# Reshaping a nanobody's interface with an FCD domain-containing protein

The starting design is a nanobody that sets all three CDR loops against a largely helical surface of its target, an FCD domain-containing protein from Pseudomonadota.

Target sequence: MLETEAVRMIILSGVIPPDALSAVEKLRQTPADAPRSEVVVADGDFHRAIIRASGSPRLQRSYAMLESEIELLLVLQQPCYEDPQDIVADHEHLIECLRSRDFETARAAFVEHWEDLSTKLLRANFESRR

Starting nanobody: DVQLVESGGGLVQPGGSLRLSCAASGDTFSSYFYGWYRQAPGKQRELVATIFTNGRTNYADSVKGRFTISRDNAKNTVYLQMNSLRPEDTAVYYCNAESVRDTEIGGDYWGQGTLVTVSS

This is the structural model for those sequences.
Amino acid sequence: MLETEAVRMIILSGVIPPDALSAVEKLRQTPADAPRSEVVVADGDFHRAIIRASGSPRLQRSYAMLESEIELLLVLQQPCYEDPQDIVADHEHLIECLRSRDFETARAAFVEHWEDLSTKLLRANFESRR
Amino acid sequence: DVQLVESGGGLVQPGGSLRLSCAASGDTFSSYFYGWYRQAPGKQRELVATIFTNGRTNYADSVKGRFTISRDNAKNTVYLQMNSLRPEDTAVYYCNAESVRDTEIGGDYWGQGTLVTVSS
Repeated sequence: MLETEAVRMIILSGVIPPDALSAVEKLRQTPADAPRSEVVVADGDFHRAIIRASGSPRLQRSYAMLESEIELLLVLQQPCYEDPQDIVADHEHLIECLRSRDFETARAAFVEHWEDLSTKLLRANFESRR
Repeated sequence: DVQLVESGGGLVQPGGSLRLSCAASGDTFSSYFYGWYRQAPGKQRELVATIFTNGRTNYADSVKGRFTISRDNAKNTVYLQMNSLRPEDTAVYYCNAESVRDTEIGGDYWGQGTLVTVSS
């Protein structure tokens, strides 16, 4: 998982990336009827901020190469949420896990976050085949 | 400004149970997530259990299946139910509260601790 090293570095530094906090606040302030692109940009800003905290140019380049694919996945997940504030709650939980300073707790939360996306996309694909 | 007071510690035989309580006062209870830590003599303080604002929990491997953390927002209280206690669980147990909004990790509050002794 791309974010594992970044999670380790955030916990070691003892500082939540300010840009990740700003991204969650932007999500929180986004109106329920806002264009999907605004939510996707803010969601992407969160993950980009997490990857930057790794301090690894290699990880940042890897994320940049995958960015359009990641943004597509984020667009596809938005219709799967019944309440837009659930997106906010999911990302707030990731930040709380980082604050717990337990690497395994934080790593597992980030893995679960992406596994939940995969489950939603598989469910949506199953429904479209019907 | 949160004050935390632990209670419920004591002497118990191996295999026994105890329930620890952490009463929180001062600032808004729901603006913090909570944890129980313990420190045995001569050892570093270690995380035992965490309860997040969304109600999710996490446990150290050494206590999984035996300990349960919970919170009662109406009573501003966090609990640690400890079952199947072992001598290695002997420690001073501390309640911890951490703000959900700060950029720096570690701007948190601690109680004075409650002693749990598991002995024959």

Numbering runs sequentially along each chain, with no antibody scheme. In CDR1, Phe33 rests on target Glu96, Arg99 and Ser100. CDR2 lays Phe52 across the same helix, while CDR3 forms backbone hydrogen bonds with target Gly14, Ile16 and Arg99. All structures and binding effects here are predicted, not measured.

## 1. Position 53

Binder Thr53 hydrogen-bonds to target Glu96 through both side chain and backbone. What does arginine in place of Thr53 do?

The variant ranks better and becomes the working design. Arginine keeps the backbone bond and forms salt bridges with target Glu92 and Glu96, while binder Glu98 gains one with target Arg99. A long, positive side chain probably suits these acids, which lie a helical turn apart.

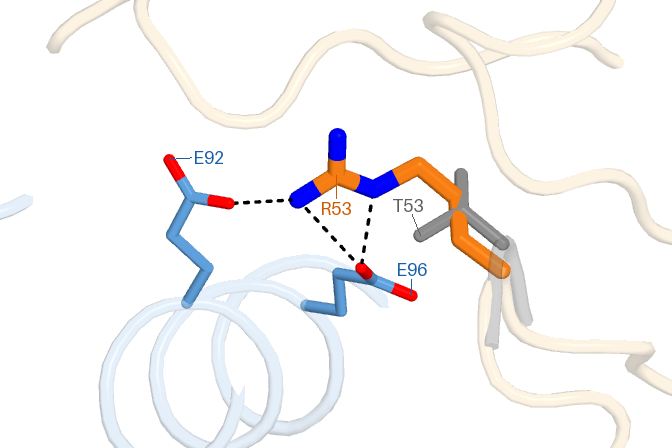
Arginine (orange) in place of Thr53 (gray), with target Glu92 and Glu96 (blue). Dashes in these pictures mark polar contacts in a single prediction; the text goes by what most predictions agree on, which may be fewer bonds.

## 2. Positions 58 and 102

Binder Asn58 hydrogen-bonds to target Asp102 and Thr105, and the binder's own Asp102 has a backbone hydrogen bond with target Arg99. How do serine in place of Asn58 and tyrosine in place of Asp102 fare?

Together they rank worse. Serine keeps only the bond to target Thr105, and tyrosine trades its bond for contact with target Leu21. The lost hydrogen bonds may contribute.

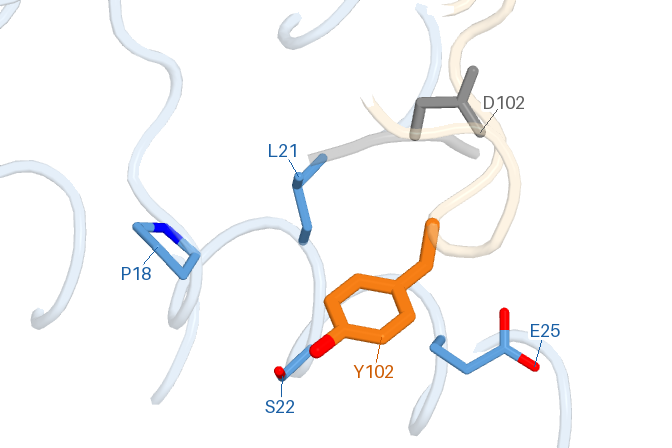
Tyrosine in place of binder Asp102 near target Pro18, Leu21, Ser22 and Glu25, with the old binder overlaid on the new pose.

## 3. Positions 53, 56 and 103

Binder Arg53 pairs with target Glu92 and Glu96, and Arg56 with target Glu112. Binder Thr103 bonds backbone to backbone with target Ile16 and touches Pro18 and Leu21. What follows from glutamate in place of Arg53 and asparagine in place of both Arg56 and Thr103?

This is a far poorer predicted binder, with no reliable placement on the target. Repulsion between the new glutamate and the target's acids is plausible, though the swaps cannot be separated.

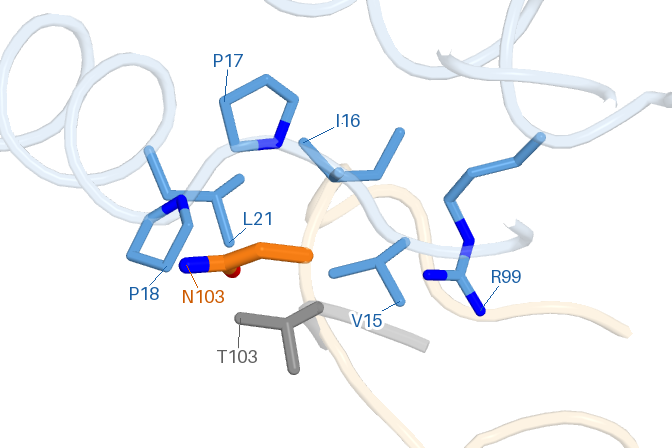
Asparagine in place of Thr103, overlaid on the earlier pose near target Ile16, Pro18 and Leu21.

## 4. Positions 53 and 108

Binder Arg53 bridges target Glu92 and Glu96, while binder Asp108 pairs with target Arg99. What about tyrosine in place of Arg53 and serine in place of Asp108?

The variant ranks far worse, and its pose is uncertain. Both swaps remove charged partners, which may explain the drop.

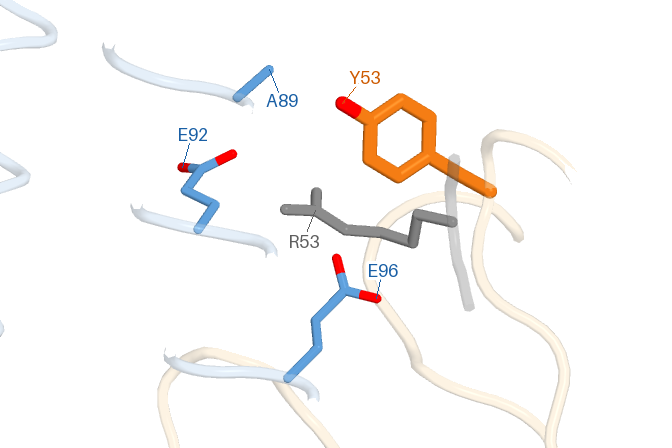
Tyrosine in place of Arg53, overlaid on the earlier pose near target Ala89, Glu92 and Glu96.

## 5. Positions 52, 98 and 106

Binder Phe52 lies against target His93, Glu96, Cys97, Ser100 and Thr105. Binder Glu98 pairs with target Arg99 and Arg101, which binder Gly106 only grazes. What happens with glycine in place of Phe52, tyrosine in place of Glu98 and leucine in place of Gly106?

The combination is predicted to be severely damaging, and no dependable pose emerges. Losing the broadly engaged phenyl ring is one likely contributor.

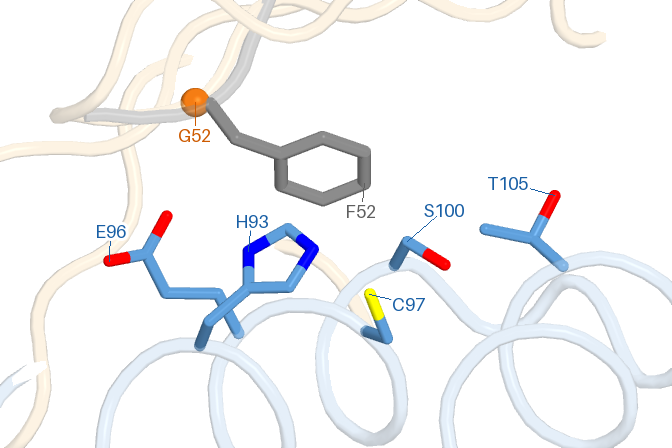
Glycine in place of Phe52, overlaid on the earlier pose near target His93, Glu96, Cys97, Ser100 and Thr105.

## 6. Positions 53, 56 and 103

Binder Arg53 and Arg56 meet target glutamates, and Thr103 sits on target Pro18 and Leu21. How do lysine in place of Arg53, glutamine in place of Arg56 and valine in place of Thr103 compare?

They rank worse. Lysine and valine preserve most contacts, but glutamine exchanges the salt bridge with target Glu112 for a hydrogen bond to target His93. That lost bridge is the leading suspect.

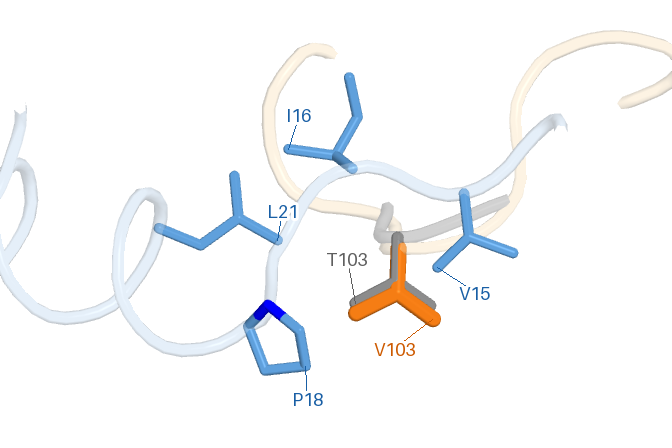
Valine in place of Thr103, with target Val15, Ile16, Pro18 and Leu21.

## 7. Position 56

Binder Arg56 pairs with target Glu112. What does aspartate in place of Arg56 do alone?

The swap is predicted to be damaging. Aspartate loses the bridge and merely brushes target His93, suggesting that this position benefits from reach and positive charge.

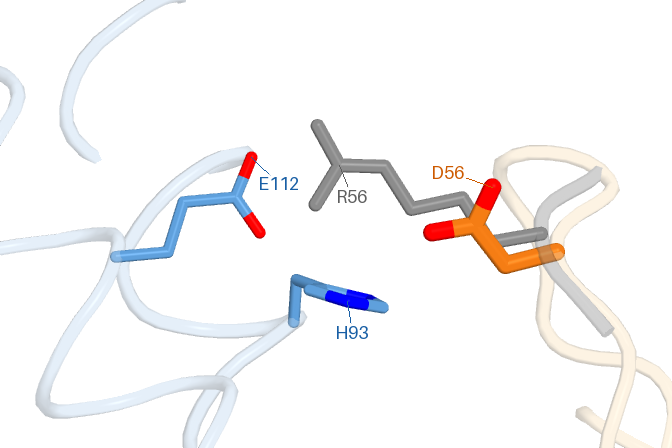
Aspartate in place of Arg56, with target His93 and Glu112.

## 8. Position 102

Binder Asp102 has a backbone hydrogen bond with target Arg99. How does tyrosine in place of Asp102 fare by itself?

It gives a poorer predicted binder. The backbone bond survives, so the contacts leave this result unexplained.

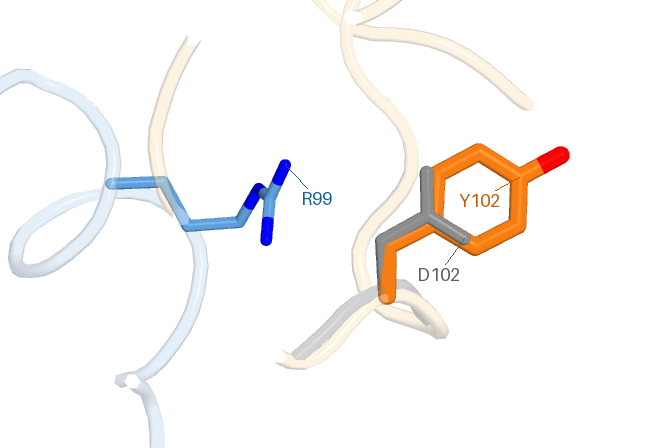
Tyrosine in place of binder Asp102, with target Arg99.

## 9. Positions 33, 103 and 106

Binder Phe33 rests on target Glu96 and Arg99, Thr103 meets target Ile16, Pro18 and Leu21, and Gly106 skims target Arg99 and Arg101. What does leucine in place of all three do?

The variant ranks far worse and cannot be placed with confidence. Lost aromatic packing or crowding around CDR3 could be responsible.

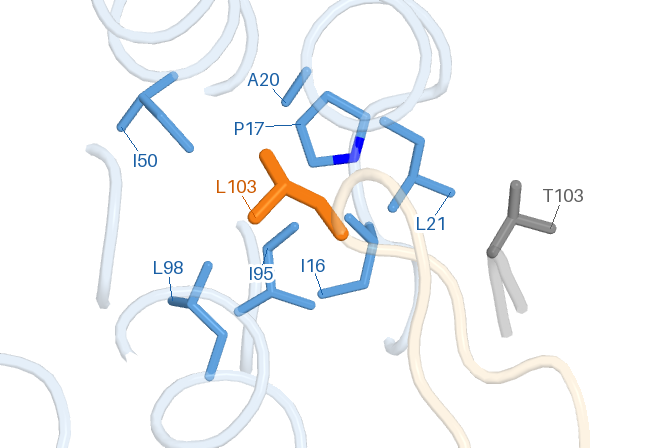
Leucine in place of Thr103, overlaid on the earlier pose near target Ile16, Leu21, Ile95 and Leu98.

## 10. Positions 58 and 101

Binder Asn58 hydrogen-bonds to target Asp102 and Thr105, while binder Arg101 lies against target Arg28. What comes of serine in place of Asn58 and tyrosine in place of Arg101?

The pair is predicted to be advantageous, and both swaps enter the working design. Serine makes little contact, whereas tyrosine settles against target Leu21, Val24 and Glu92 and hydrogen-bonds to that glutamate. Replacing like-charge repulsion with packing probably helps, although neither swap is tested alone.

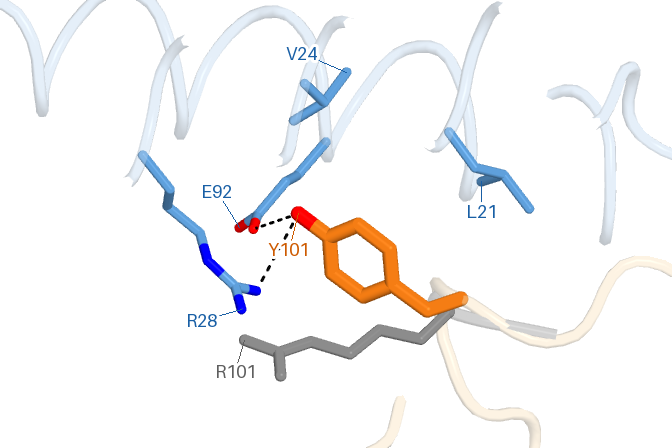
Tyrosine in place of binder Arg101, with target Leu21, Val24, Arg28 and Glu92.

## 11. Position 52

Binder Phe52 covers target His93, Glu96, Cys97, Ser100 and Thr105. What does tyrosine in place of Phe52 change?

It ranks far worse. The ring loses target Thr105 but keeps its other neighbors. The site may accommodate a hydroxyl poorly, though this small contact change hardly explains so large a drop.

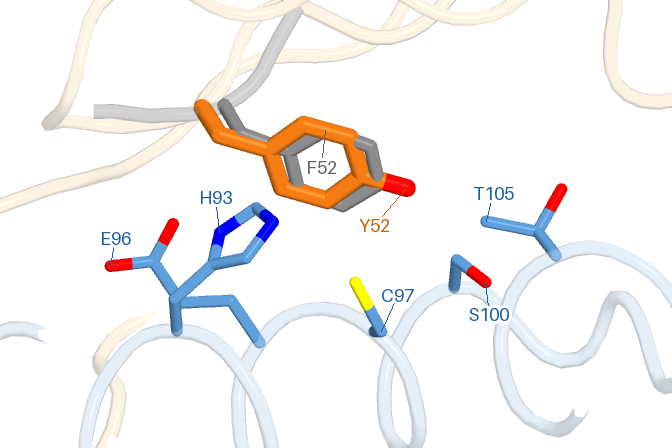
Tyrosine in place of Phe52, with target His93, Glu96, Cys97, Ser100 and Thr105.

## 12. Position 54

Binder Asn54 touches and hydrogen-bonds to target His93. How does aspartate in place of Asn54 fare?

A poorer predicted binder results. The hydrogen bond disappears, as does the bridge from binder Arg56 to target Glu112. A neutral amide probably suits this acidic neighborhood better than another negative charge.

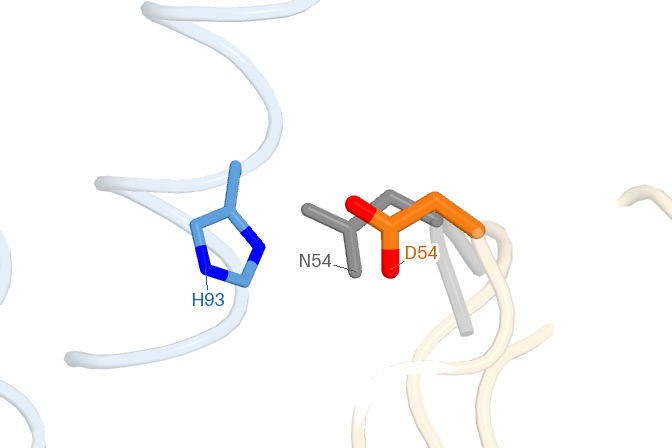
Aspartate in place of Asn54, with target His93.

## 13. Position 58

Binder Ser58 lightly touches target Asp102 and Thr105. What does lysine in place of Ser58 bring?

The swap is predicted to be strongly damaging. Lysine gains a salt bridge with target Asp102, while binder Arg56 loses its packing against target His93. The contacts do not account for the size of the loss, but they show that a new salt bridge guarantees nothing.

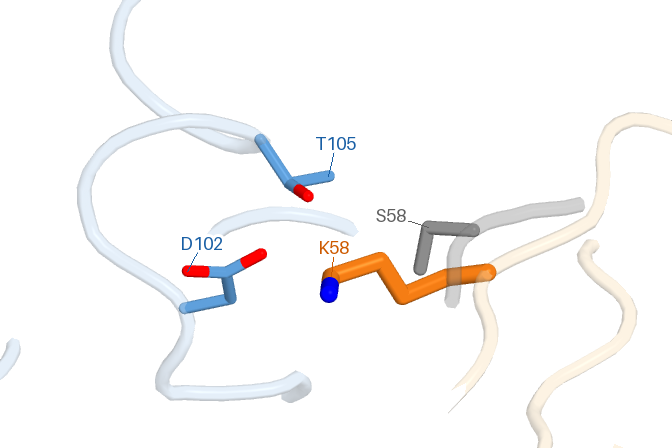
Lysine in place of Ser58, with target Asp102 and Thr105.

## 14. Positions 33, 56 and 101

Binder Phe33 contacts target Glu96 and Arg99, Arg56 meets target His93 and Glu112, and Tyr101 lies on target Leu21, Val24 and Glu92. What about leucine in place of both Phe33 and Arg56, with aspartate in place of Tyr101?

The variant ranks far worse and has no trustworthy pose. It sheds aromatic rings and a positive charge while putting an acid near target Glu92, and any of these could matter.

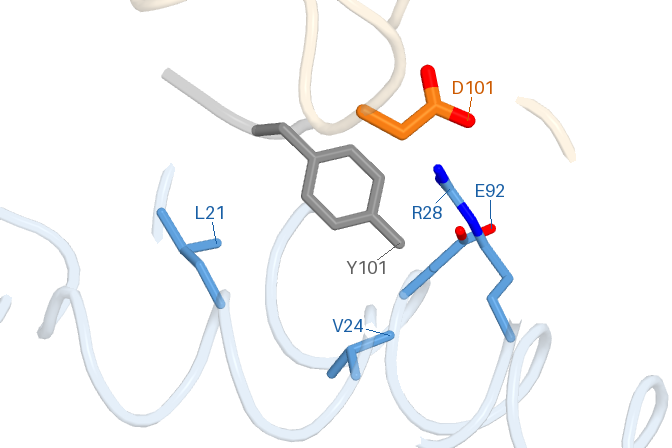
Aspartate in place of Tyr101, overlaid on the earlier pose near target Leu21, Val24, Arg28 and Glu92.

## 15. Positions 54 and 103

Binder Asn54 bonds to target His93, and Thr103 meets target Ile16, Pro18 and Leu21. How do threonine in place of Asn54 and tyrosine in place of Thr103 fare?

They make a far poorer predicted binder whose placement is unresolved. Threonine may miss the histidine, or tyrosine may be too bulky.

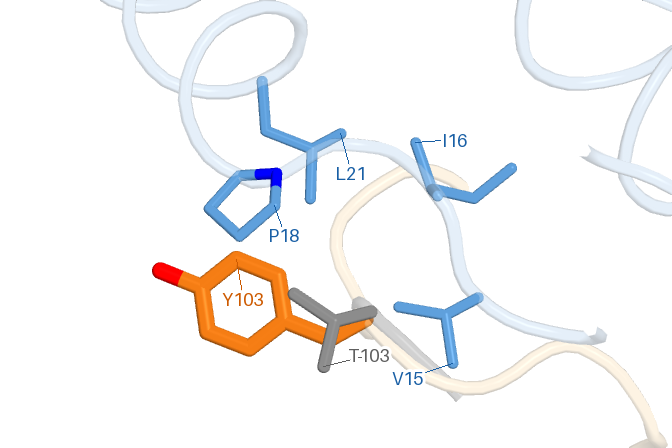
Tyrosine in place of Thr103, with target Val15, Ile16, Pro18 and Leu21.

## 16. Position 108

Binder Asp108 forms a salt bridge with target Arg99. What does asparagine in place of Asp108 do?

The swap is predicted to be tolerated, ranking about the same, and the working design keeps aspartate. Asparagine scarcely reaches target Arg99, and binder Arg56 no longer rests on target His93. This bridge appears dispensable, perhaps because binder Glu98 also pairs with that target arginine.

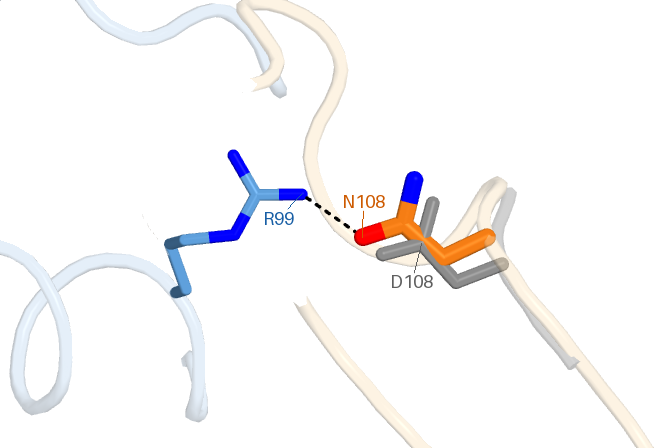
Asparagine in place of Asp108, with target Arg99.

## 17. Positions 98, 102 and 103

Binder Glu98 and Asp102 hold target Arg99 by a salt bridge and a backbone bond respectively, while Thr103 meets target Ile16, Pro18 and Leu21. What follows from asparagine in place of Glu98, tyrosine in place of Asp102 and aspartate in place of Thr103?

The variant ranks better, and all three swaps are kept. Tyrosine lies against target Arg99, while the other new residues make only faint contact. Binder Val100 gains a backbone bond to target Arg99, and Ser58 settles on target Thr105.

Several backbone bonds go: binder Thr103 to target Ile16, Glu104 to target Arg99 and Ile105 to target Gly14. Binder Tyr101 also leaves target Val24. The contacts do not clearly explain the gain. Since Tyr102 alone ranks worse in an earlier background, its effect may depend on the surrounding loop.

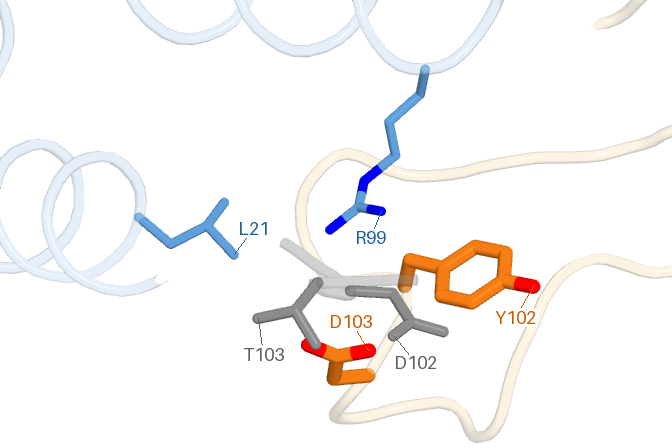
Aspartate in place of Thr103 and tyrosine in place of binder Asp102 near target Leu21 and Arg99, with the old binder overlaid on the new pose.

## What the target wants

Variant 17 is the best overall and ranks far better than the start, with a confidently predicted interface. It carries Arg53, Ser58, Asn98, Tyr101, Tyr102 and Asp103.

Final nanobody: DVQLVESGGGLVQPGGSLRLSCAASGDTFSSYFYGWYRQAPGKQRELVATIFRNGRTSYADSVKGRFTISRDNAKNTVYLQMNSLRPEDTAVYYCNANSVYYDEIGGDYWGQGTLVTVSS

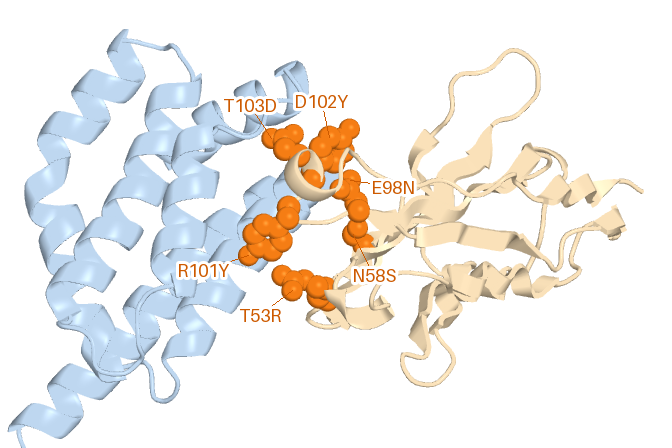
The final complex, with the target pale blue, the binder pale orange and side chains that differ from the start as orange spheres.

The predictions favor aromatic packing flanked by positive charge. Binder Phe33 and Phe52 cover the helix around target Glu96, Arg53 and Arg56 reach target Glu92, Glu96 and Glu112, and neutral Asn54 bonds to target His93. In CDR3, they favor Tyr101 beside target Glu92 and backbone bonds from Ser99 and Val100 to target Arg99, although the swaps kept in this loop are supported only in combination.

They disfavor acids at binder positions 54 and 56, tyrosine at 52 and lysine in place of the small Ser58. Combinations that remove either phenylalanine or the positive charge at 53, or that put leucine or tyrosine at 103, are also predicted to bind far more poorly.